Scientist: An arginine stands out in this target, on a helix just past a glycine-rich loop. The protein is a short-chain dehydrogenase/reductase (SDR) from Vulcanisaeta moutnovskia, possibly just one domain of it.

The target sequence is: MGKLDGRVSMVTGAGSGIGRAIALLFASEGSKVVVTDVNDKGGEETANMIRGNGGDALFVHADVSRASDCENAIREAVKRYGQLDILVNNAGIDLPRASLRLIFLRMSSIRSLA

The binder is a nanobody, numbered sequentially along its chain, and it starts as: QVQLQESGGGLVQAGGSLRLSCAASGSTSGVFLMGWYRQAPGKEREFVAGILTSGITYYADSVKGRFTISRDNDTVYLQMNSLKPEDTAVYYCAAEALSRGPGGEGIYYWGQGTQVTVSS

A model of the two together, with the target as the first chain:
């Protein structure tokens, strides 16, 4: 039983590098993972890695500097998994305030990893 | 700098097996994921299998149950069983290192590739 069983996490910039490493780690601990990135190939790759290991993941293309992309990513996460518990903002930019409000309303706890 | 050297490719009949090896050398301390990609003629390079330094493994759906990735220190292996003509491709070893560059992208290192041909 993993440390994140029953949780849904969103990791920004998760198509490569440290964001990918975090997404893969969270999935290995039982989290469902929403992978966001502007790089579709890298993002789908991370999601496929997670699914190929028996995990559950969804890739959503998102430029997180844009409020509409953040809002869409949150909507897709909630549509697919019914909740969003953890946000890892790895992309290195502040999320728009409207998007932070929507995330806050849907999450039981927020962790920011850097 | 990380250098990757693949070996083990070749021609095999459908249903057969091959084992690929990838030896990593150089500054490998930052590598968190090693694995295999493949590229068939006219197609994009695609992920096949990967292994974290912790030992956790990942597989593409198309190879799950037939391929097994493993690691011994800085050498990564891909055991390919029940090979199909669709597995025909150049197989590349890849290493991804933890780096926090602009935009949060990782650093990738690639081998030269080894040809795998599966005849029917």
């Amino acid at each position: 039983m993993g440390k994140l069983d029953g949780r849904v996490s969103m990791v920004t910039g998760a198509g490569s590098g440290i964001g990918r490493a975090i997404a893969l780690l969270f999935a290995s601990e039982g989290s469902k993972v929403v992978v966001t990135d502007v790089n579709d190939k890298g993002g789908e790759e991370t999601a496929n890695m997670i699914r190929g290991n028996g995990g559950d993941a969804l890739f959503v293309h998102a430029d997180v500097s844009r409020a509409s992309d953040c809002e869409n990513a949150i909507r897709e996460a909630v549509k697919r998994y019914g909740q969003l518990d953890i946000l890892v903002n790895n992309a290195g930019i502040d999320l728009p305030r409207a998007s932070l409000r929507l995330i806050f309303l849907r999450m039981s706890s927020i962790r920011s990893l850097a | 700098q990380v250098q990757l050297q693949e070996s083990g490719g070749g021609l095999v009949q459908a249903g057969g097996s091959l084992r690929l090896s990838c030896a990593a050398s150089g500054s490998t301390s930052g590598v968190f994921l090693m694995g295999w990609y493949r590229q068939a003629p006219g197609k994009e390079r695609e992920f096949v299998a990967g292994i974290l330094t912790s030992g956790i493994t990942y597989y593409a759906d198309s190879v799950k149950g037939r391929f097994t990735i493993s690691r011994d220190n800085d050498t990564v292996y891909l055991q390919m069983n029940s090979l199909k003509p669709e597995d025909t491709a150049v197989y590349y070893c890849a290493a991804e290192a933890l780096s926090r560059g602009p935009g949060g992208e990782g650093i990738y290192y690639w081998g030269q590739g080894t040809q795998v041909t599966v005849s029917s």

Colleague: Every structure and binding effect here is a computed prediction, with no laboratory measurement behind it. The starting nanobody has no reliable placement on the target.

Scientist: Is the binder predicted to attach better after Glu96Ser, in CDR3?

Colleague: No, less well. The edit trades a negative charge for a short hydroxyl side chain. Neither version docks convincingly, so no contact explains the drop.

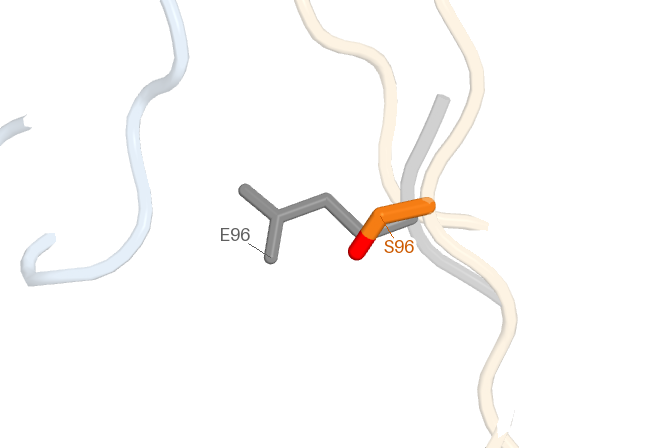
Glu96Ser, with the old side chain gray and the new one orange; target residues are blue in these close-ups, but none is near enough here. Only one of the repeated predictions is pictured each time, with dashes for its possible hydrogen bonds; only those that persist from model to model count as bonds in the text.

Scientist: Does the candidate with Phe32Trp in CDR1 and Glu96Gln in CDR3 lose predicted affinity?

Colleague: Yes, it does. One edit enlarges an aromatic ring and the other removes a charge. The placement stays uncertain, and neither edit can be blamed alone.

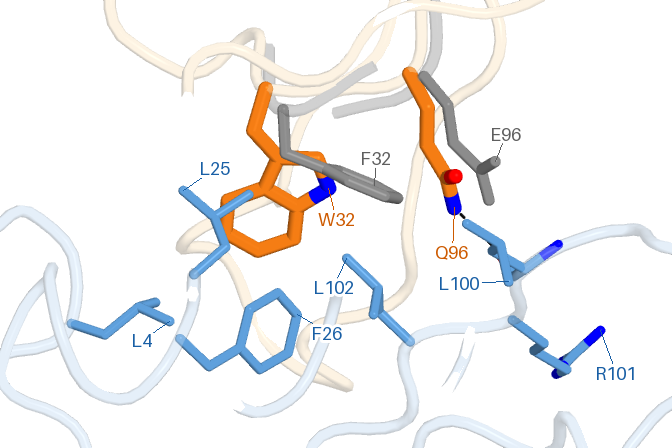
Phe32Trp and Glu96Gln, with target residues including Leu25, Phe26 and Arg101.

Scientist: Is Tyr58Trp, in CDR2, expected to increase affinity?

Colleague: No, a decrease is expected. Tryptophan is bulkier and lacks tyrosine's hydroxyl, but without a dependable pose for either, the cause is unclear.

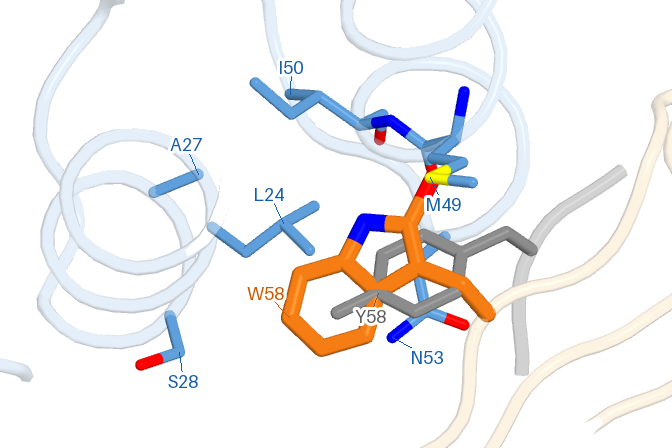
Tyr58Trp, with target residues including Leu24, Met49 and Asn53.

Scientist: How would you describe the predicted impact of Tyr58Arg?

Colleague: Negative, most likely. A flexible, positive side chain replaces the ring, and the binder still finds no settled position. Tyrosine outperforms both substitutes.

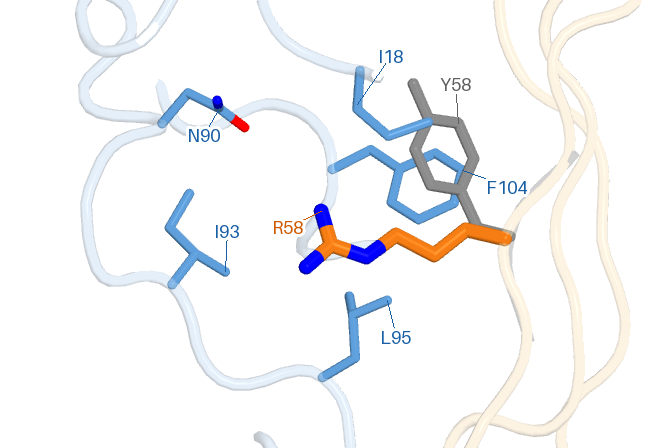
Tyr58Arg, with target residues including Ile18, Asn90 and Ile93.

Scientist: Does the modelled binder attach better with Phe32Val?

Colleague: No, it attaches less well. Valine keeps this CDR1 position hydrophobic but offers much less surface, though there are no trustworthy contacts to compare. The starting design remains the running best.

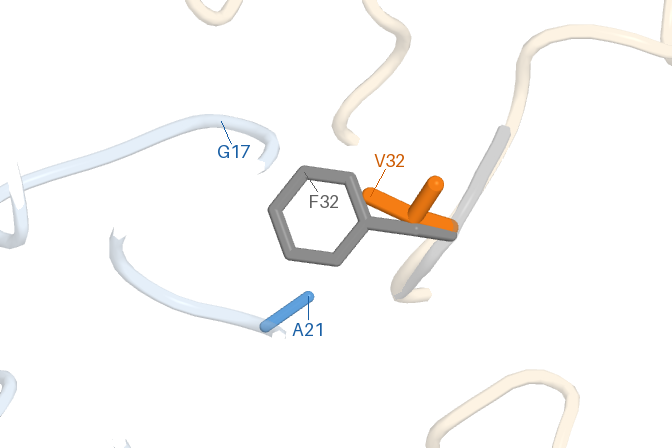
Phe32Val, with the target's Gly17 and Ala21.

Scientist: Do Gly101Ser and Pro102Ser, together in CDR3, cost any predicted affinity?

Colleague: No, the candidate gains affinity and becomes the running best. The binder now has a credible pose, although neither serine keeps a contact with the target. Glycine is unusually flexible and proline unusually constrained, so replacing them may change the shapes the loop adopts. The credit belongs to the pair.

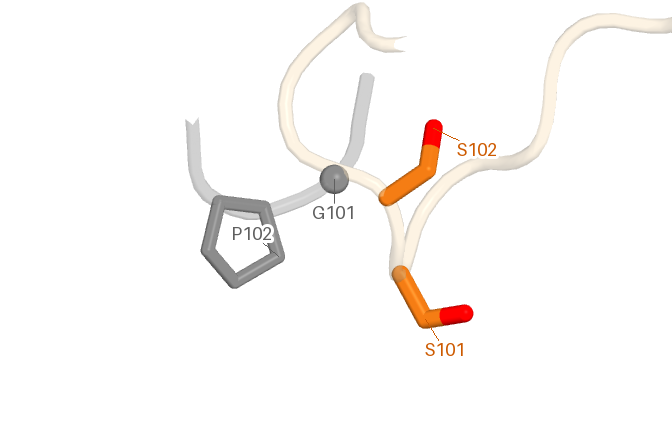
Gly101Ser and Pro102Ser, with no target residue close enough to draw.

Scientist: With those serines in place, are Thr28Ile in CDR1 and Ala97Thr in CDR3 expected to increase affinity?

Colleague: No, a large decrease is expected. Neither original residue touches the target consistently, yet the pose becomes unreliable. The contacts don't account for that, and the two effects can't be separated.

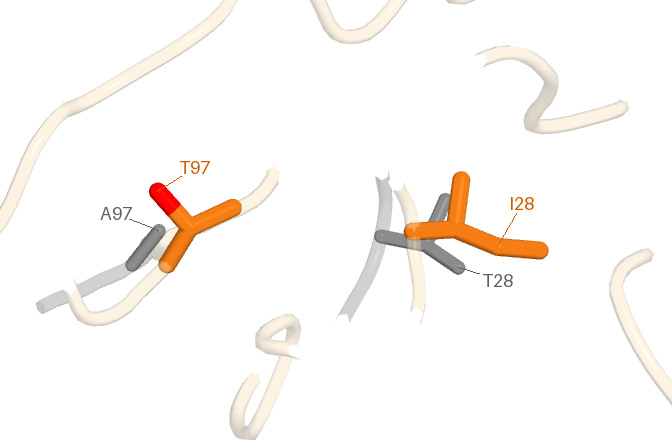
Thr28Ile and Ala97Thr, with no target residue close enough to draw.

Scientist: What is the predicted impact of Leu52Met with Tyr58His, both in CDR2?

Colleague: Strongly negative, most likely. In the running best, Leu52 only grazes the target's Leu24, while Tyr58 rests against the target's Leu24, Met49 and Asn53. The candidate has no dependable pose. A smaller, more polar histidine may cover that largely hydrophobic patch poorly, though the methionine could also contribute.

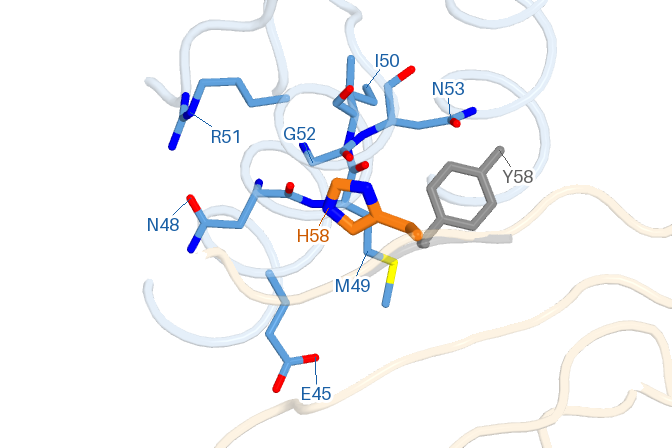
Tyr58His, with target residues including Met49, Gly52 and Asn53.

Scientist: Is attachment predicted to improve after Leu98Phe and Tyr108Asp, in CDR3?

Colleague: No, it is far weaker, and the placement becomes uncertain. Before the edits, Leu98 lies against the target's Gly17 and Ile18, and Tyr108 hydrogen-bonds to Arg20, that helical arginine on the target. Phenylalanine may crowd the first spot, and aspartate, despite its complementary charge, may be too short for the second.

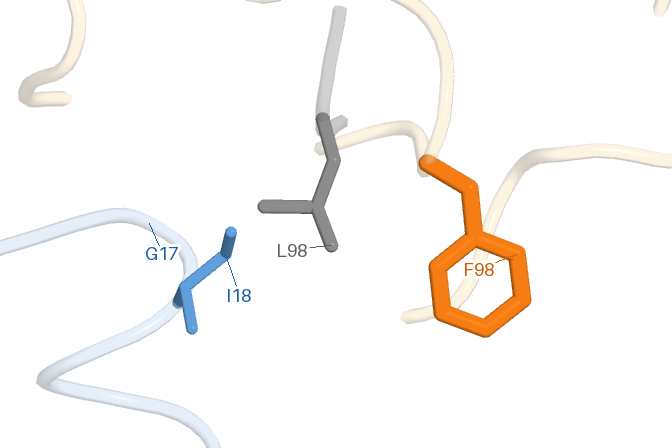
Leu98Phe, with the target's Gly17 and Ile18.

Scientist: Does the CDR3 candidate with Glu105Gly and Tyr108Ile lose affinity in the model?

Colleague: Yes, affinity is lost, and so is the settled pose. In the running best, Glu105 just brushes the target's Ser16 and Gly17. Isoleucine cannot reproduce Tyr108's side-chain hydrogen bond to the target's Arg20, and glycine may loosen the loop. Either could matter.

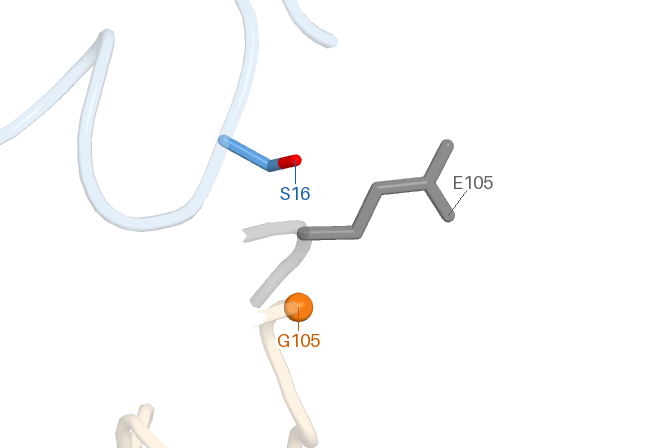
Glu105Gly, with the target's Ser16.

Scientist: Should we expect higher affinity from Phe32Ile in CDR1 with Leu52Ala in CDR2?

Colleague: No, a decrease is expected, with no reliable docking. The candidate gives up Phe32, which sits against the target's Gly17 and Ala21, and Leu52, with its light touch on the target's Leu24. Such small target residues leave a shallow surface that may suit a flat ring better than a branched chain, though this pair doesn't isolate that effect.

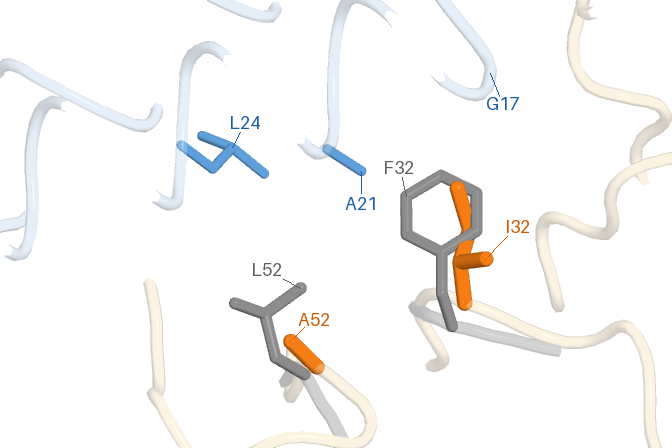
Phe32Ile and Leu52Ala, with the target's Gly17, Ala21 and Leu24.

Scientist: How would you describe the predicted impact of Ala97Thr with Gly103Ser, in CDR3?

Colleague: Strongly positive, most likely, and this becomes the running best. Neither position has a steady contact beforehand. Afterward, Thr97 only skims the target's Gly17 and Ser103 still has none.

The larger changes are elsewhere in the loop. The binder's Glu96 now leans on the target's Arg20, and Arg100 hydrogen-bonds to the backbone of the target's Gly13. Leu98 stops packing against the target's Gly17 and forms a backbone-to-backbone hydrogen bond with the target's Ile18, while the binder's Gly104 loses that same kind of bond. I infer that the pair reseats CDR3. Ala97Thr also appears in the much weaker candidate with Thr28Ile, but neither comparison shows what it does alone.

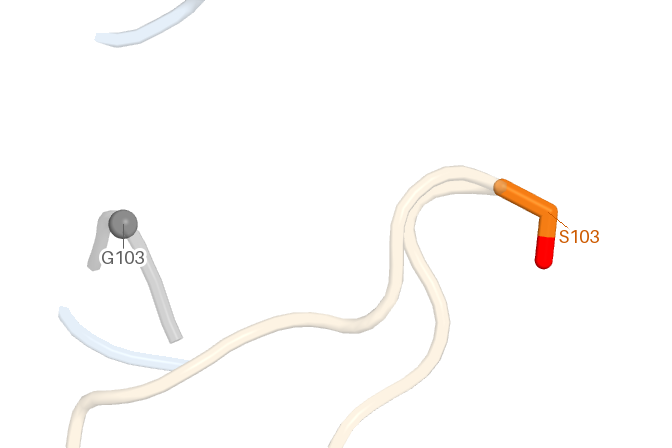
Gly103Ser, with no target residue close enough to draw.

Scientist: Building on that, is the binder predicted to attach better with Phe32Tyr, in CDR1?

Colleague: No, less well. Both rings lie against the target's Gly17, Arg20 and Ala21. Tyrosine adds a hydrogen bond to the backbone of Gly17, and the binder's Gly106 gains a backbone hydrogen bond to the target's Ser16, so the contacts don't explain the decline. Perhaps the site fits phenylalanine closely, which would agree with the results for valine, isoleucine and tryptophan.

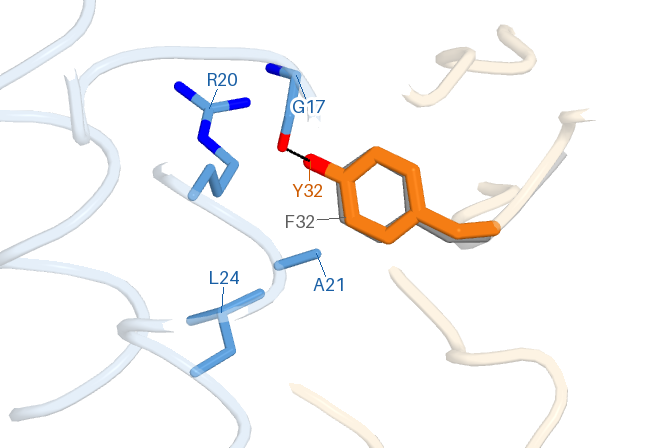
Phe32Tyr, with the target's Gly17, Arg20, Ala21 and Leu24.

Scientist: Does Leu52Ser, in CDR2, lose predicted affinity?

Colleague: No, it gains affinity and is the new running best. Leucine's faint contact with the target's Leu24 disappears, and serine makes no lasting one, so the gain has no direct explanation. A small polar residue may be more comfortable at the edge of the interface. The weaker methionine and alanine candidates each carry another edit, so they don't test that idea.

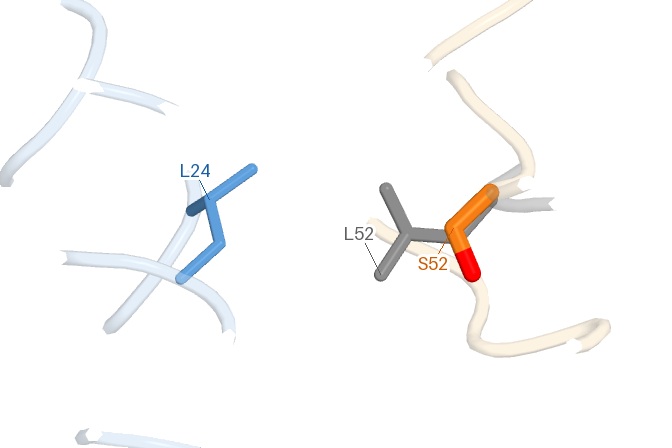
Leu52Ser, with the target's Leu24.

Scientist: Is Tyr59His, also in CDR2, expected to increase affinity?

Colleague: No, essentially no change is expected. Tyrosine lightly touches the target's Asn48 and Gly52, and histidine does the same while also brushing Asn53. Such marginal contacts seem to tolerate either ring. The running best keeps Tyr59.

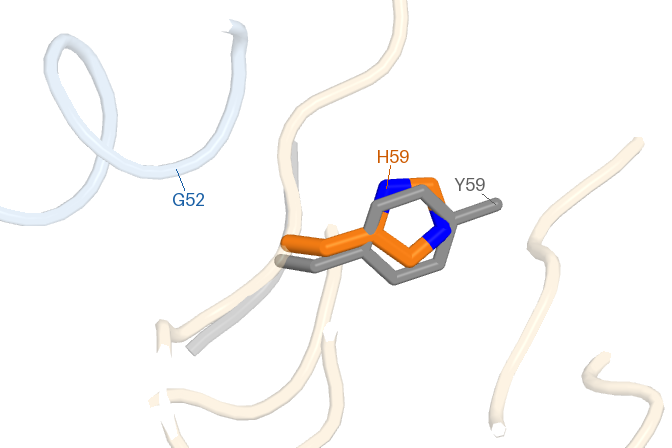
Tyr59His, with the target's Gly52.

Scientist: What is the predicted impact of Ser29Phe in CDR1 with Arg100Tyr in CDR3?

Colleague: Strongly negative, most likely. Ser29 has no regular partner on the target. Arg100, however, packs against the target's Gly13 and hydrogen-bonds to its backbone, hydrogen-bonds to Ser16, and forms a salt bridge with Asp37. After the edits, no reliable pose remains. Tyrosine cannot supply that positive charge, which is the likelier cause, although the phenylalanine isn't tested alone.

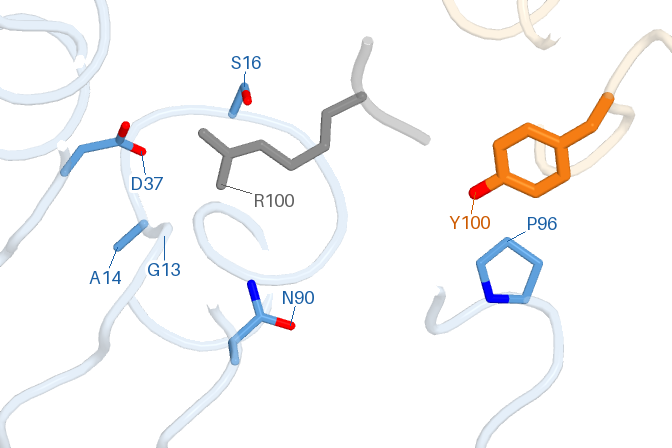
Arg100Tyr, with target residues including Gly13, Ser16 and Asp37.

Scientist: Which design comes out best overall?

Colleague: The one carrying Leu52Ser, Ala97Thr, Gly101Ser, Pro102Ser and Gly103Ser. It is predicted to bind far better than the start, with a confidently modelled interface.

Its sequence is: QVQLQESGGGLVQAGGSLRLSCAASGSTSGVFLMGWYRQAPGKEREFVAGISTSGITYYADSVKGRFTISRDNDTVYLQMNSLKPEDTAVYYCAAETLSRSSSGEGIYYWGQGTQVTVSS

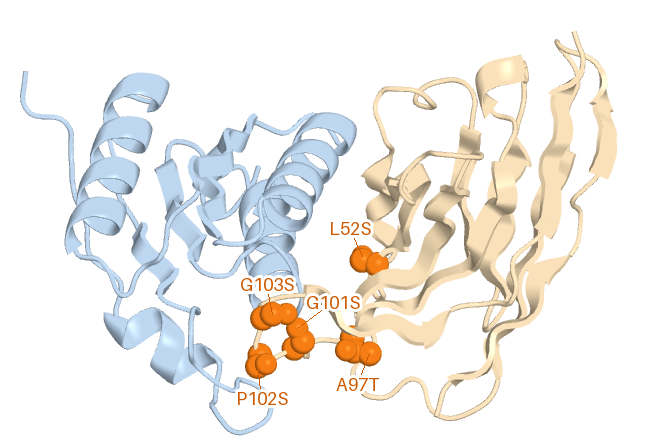
The final complex, with the target pale blue, the binder pale orange, and side chains that differ from the start as orange spheres.

Scientist: So what does this target want from a binder?

Colleague: The predictions favor a CDR3 fitted to the glycine-rich loop and the helix after it. Position 100 suits a long, positive arginine that reaches the target's Gly13, Ser16 and Asp37. The target's Arg20 takes a salt bridge from the acidic Glu96 and a hydrogen bond from Tyr108. Leu98 supplies aliphatic packing and a backbone bond to the target's Ile18, and Gly104's backbone bonds to the target's Ser16.

Along the helices, the models favor aromatic rings: Phe32 over the target's Gly17, Arg20 and Ala21, and Tyr58 against its Leu24, Met49 and Asn53. The binder's Leu33 and framework Phe47 also cover Met49. Polar contacts run from the binder's Tyr37 to the target's Glu45, Glu44 and the Arg45 backbone to Lys41, the Thr57 backbone to Asn53, and Lys64 to Gly52, though no edit probes these.

The predictions also favor small hydroxyl side chains at binder positions 52, 97 and 101 to 103, which make little or no contact, with the CDR3 gains seen only in pairs. They argue against replacing Phe32, Tyr58 or Glu96 and, on the evidence of paired edits, against disturbing Leu98, Arg100 or Tyr108. They also caution against judging an edit by an added hydrogen bond alone.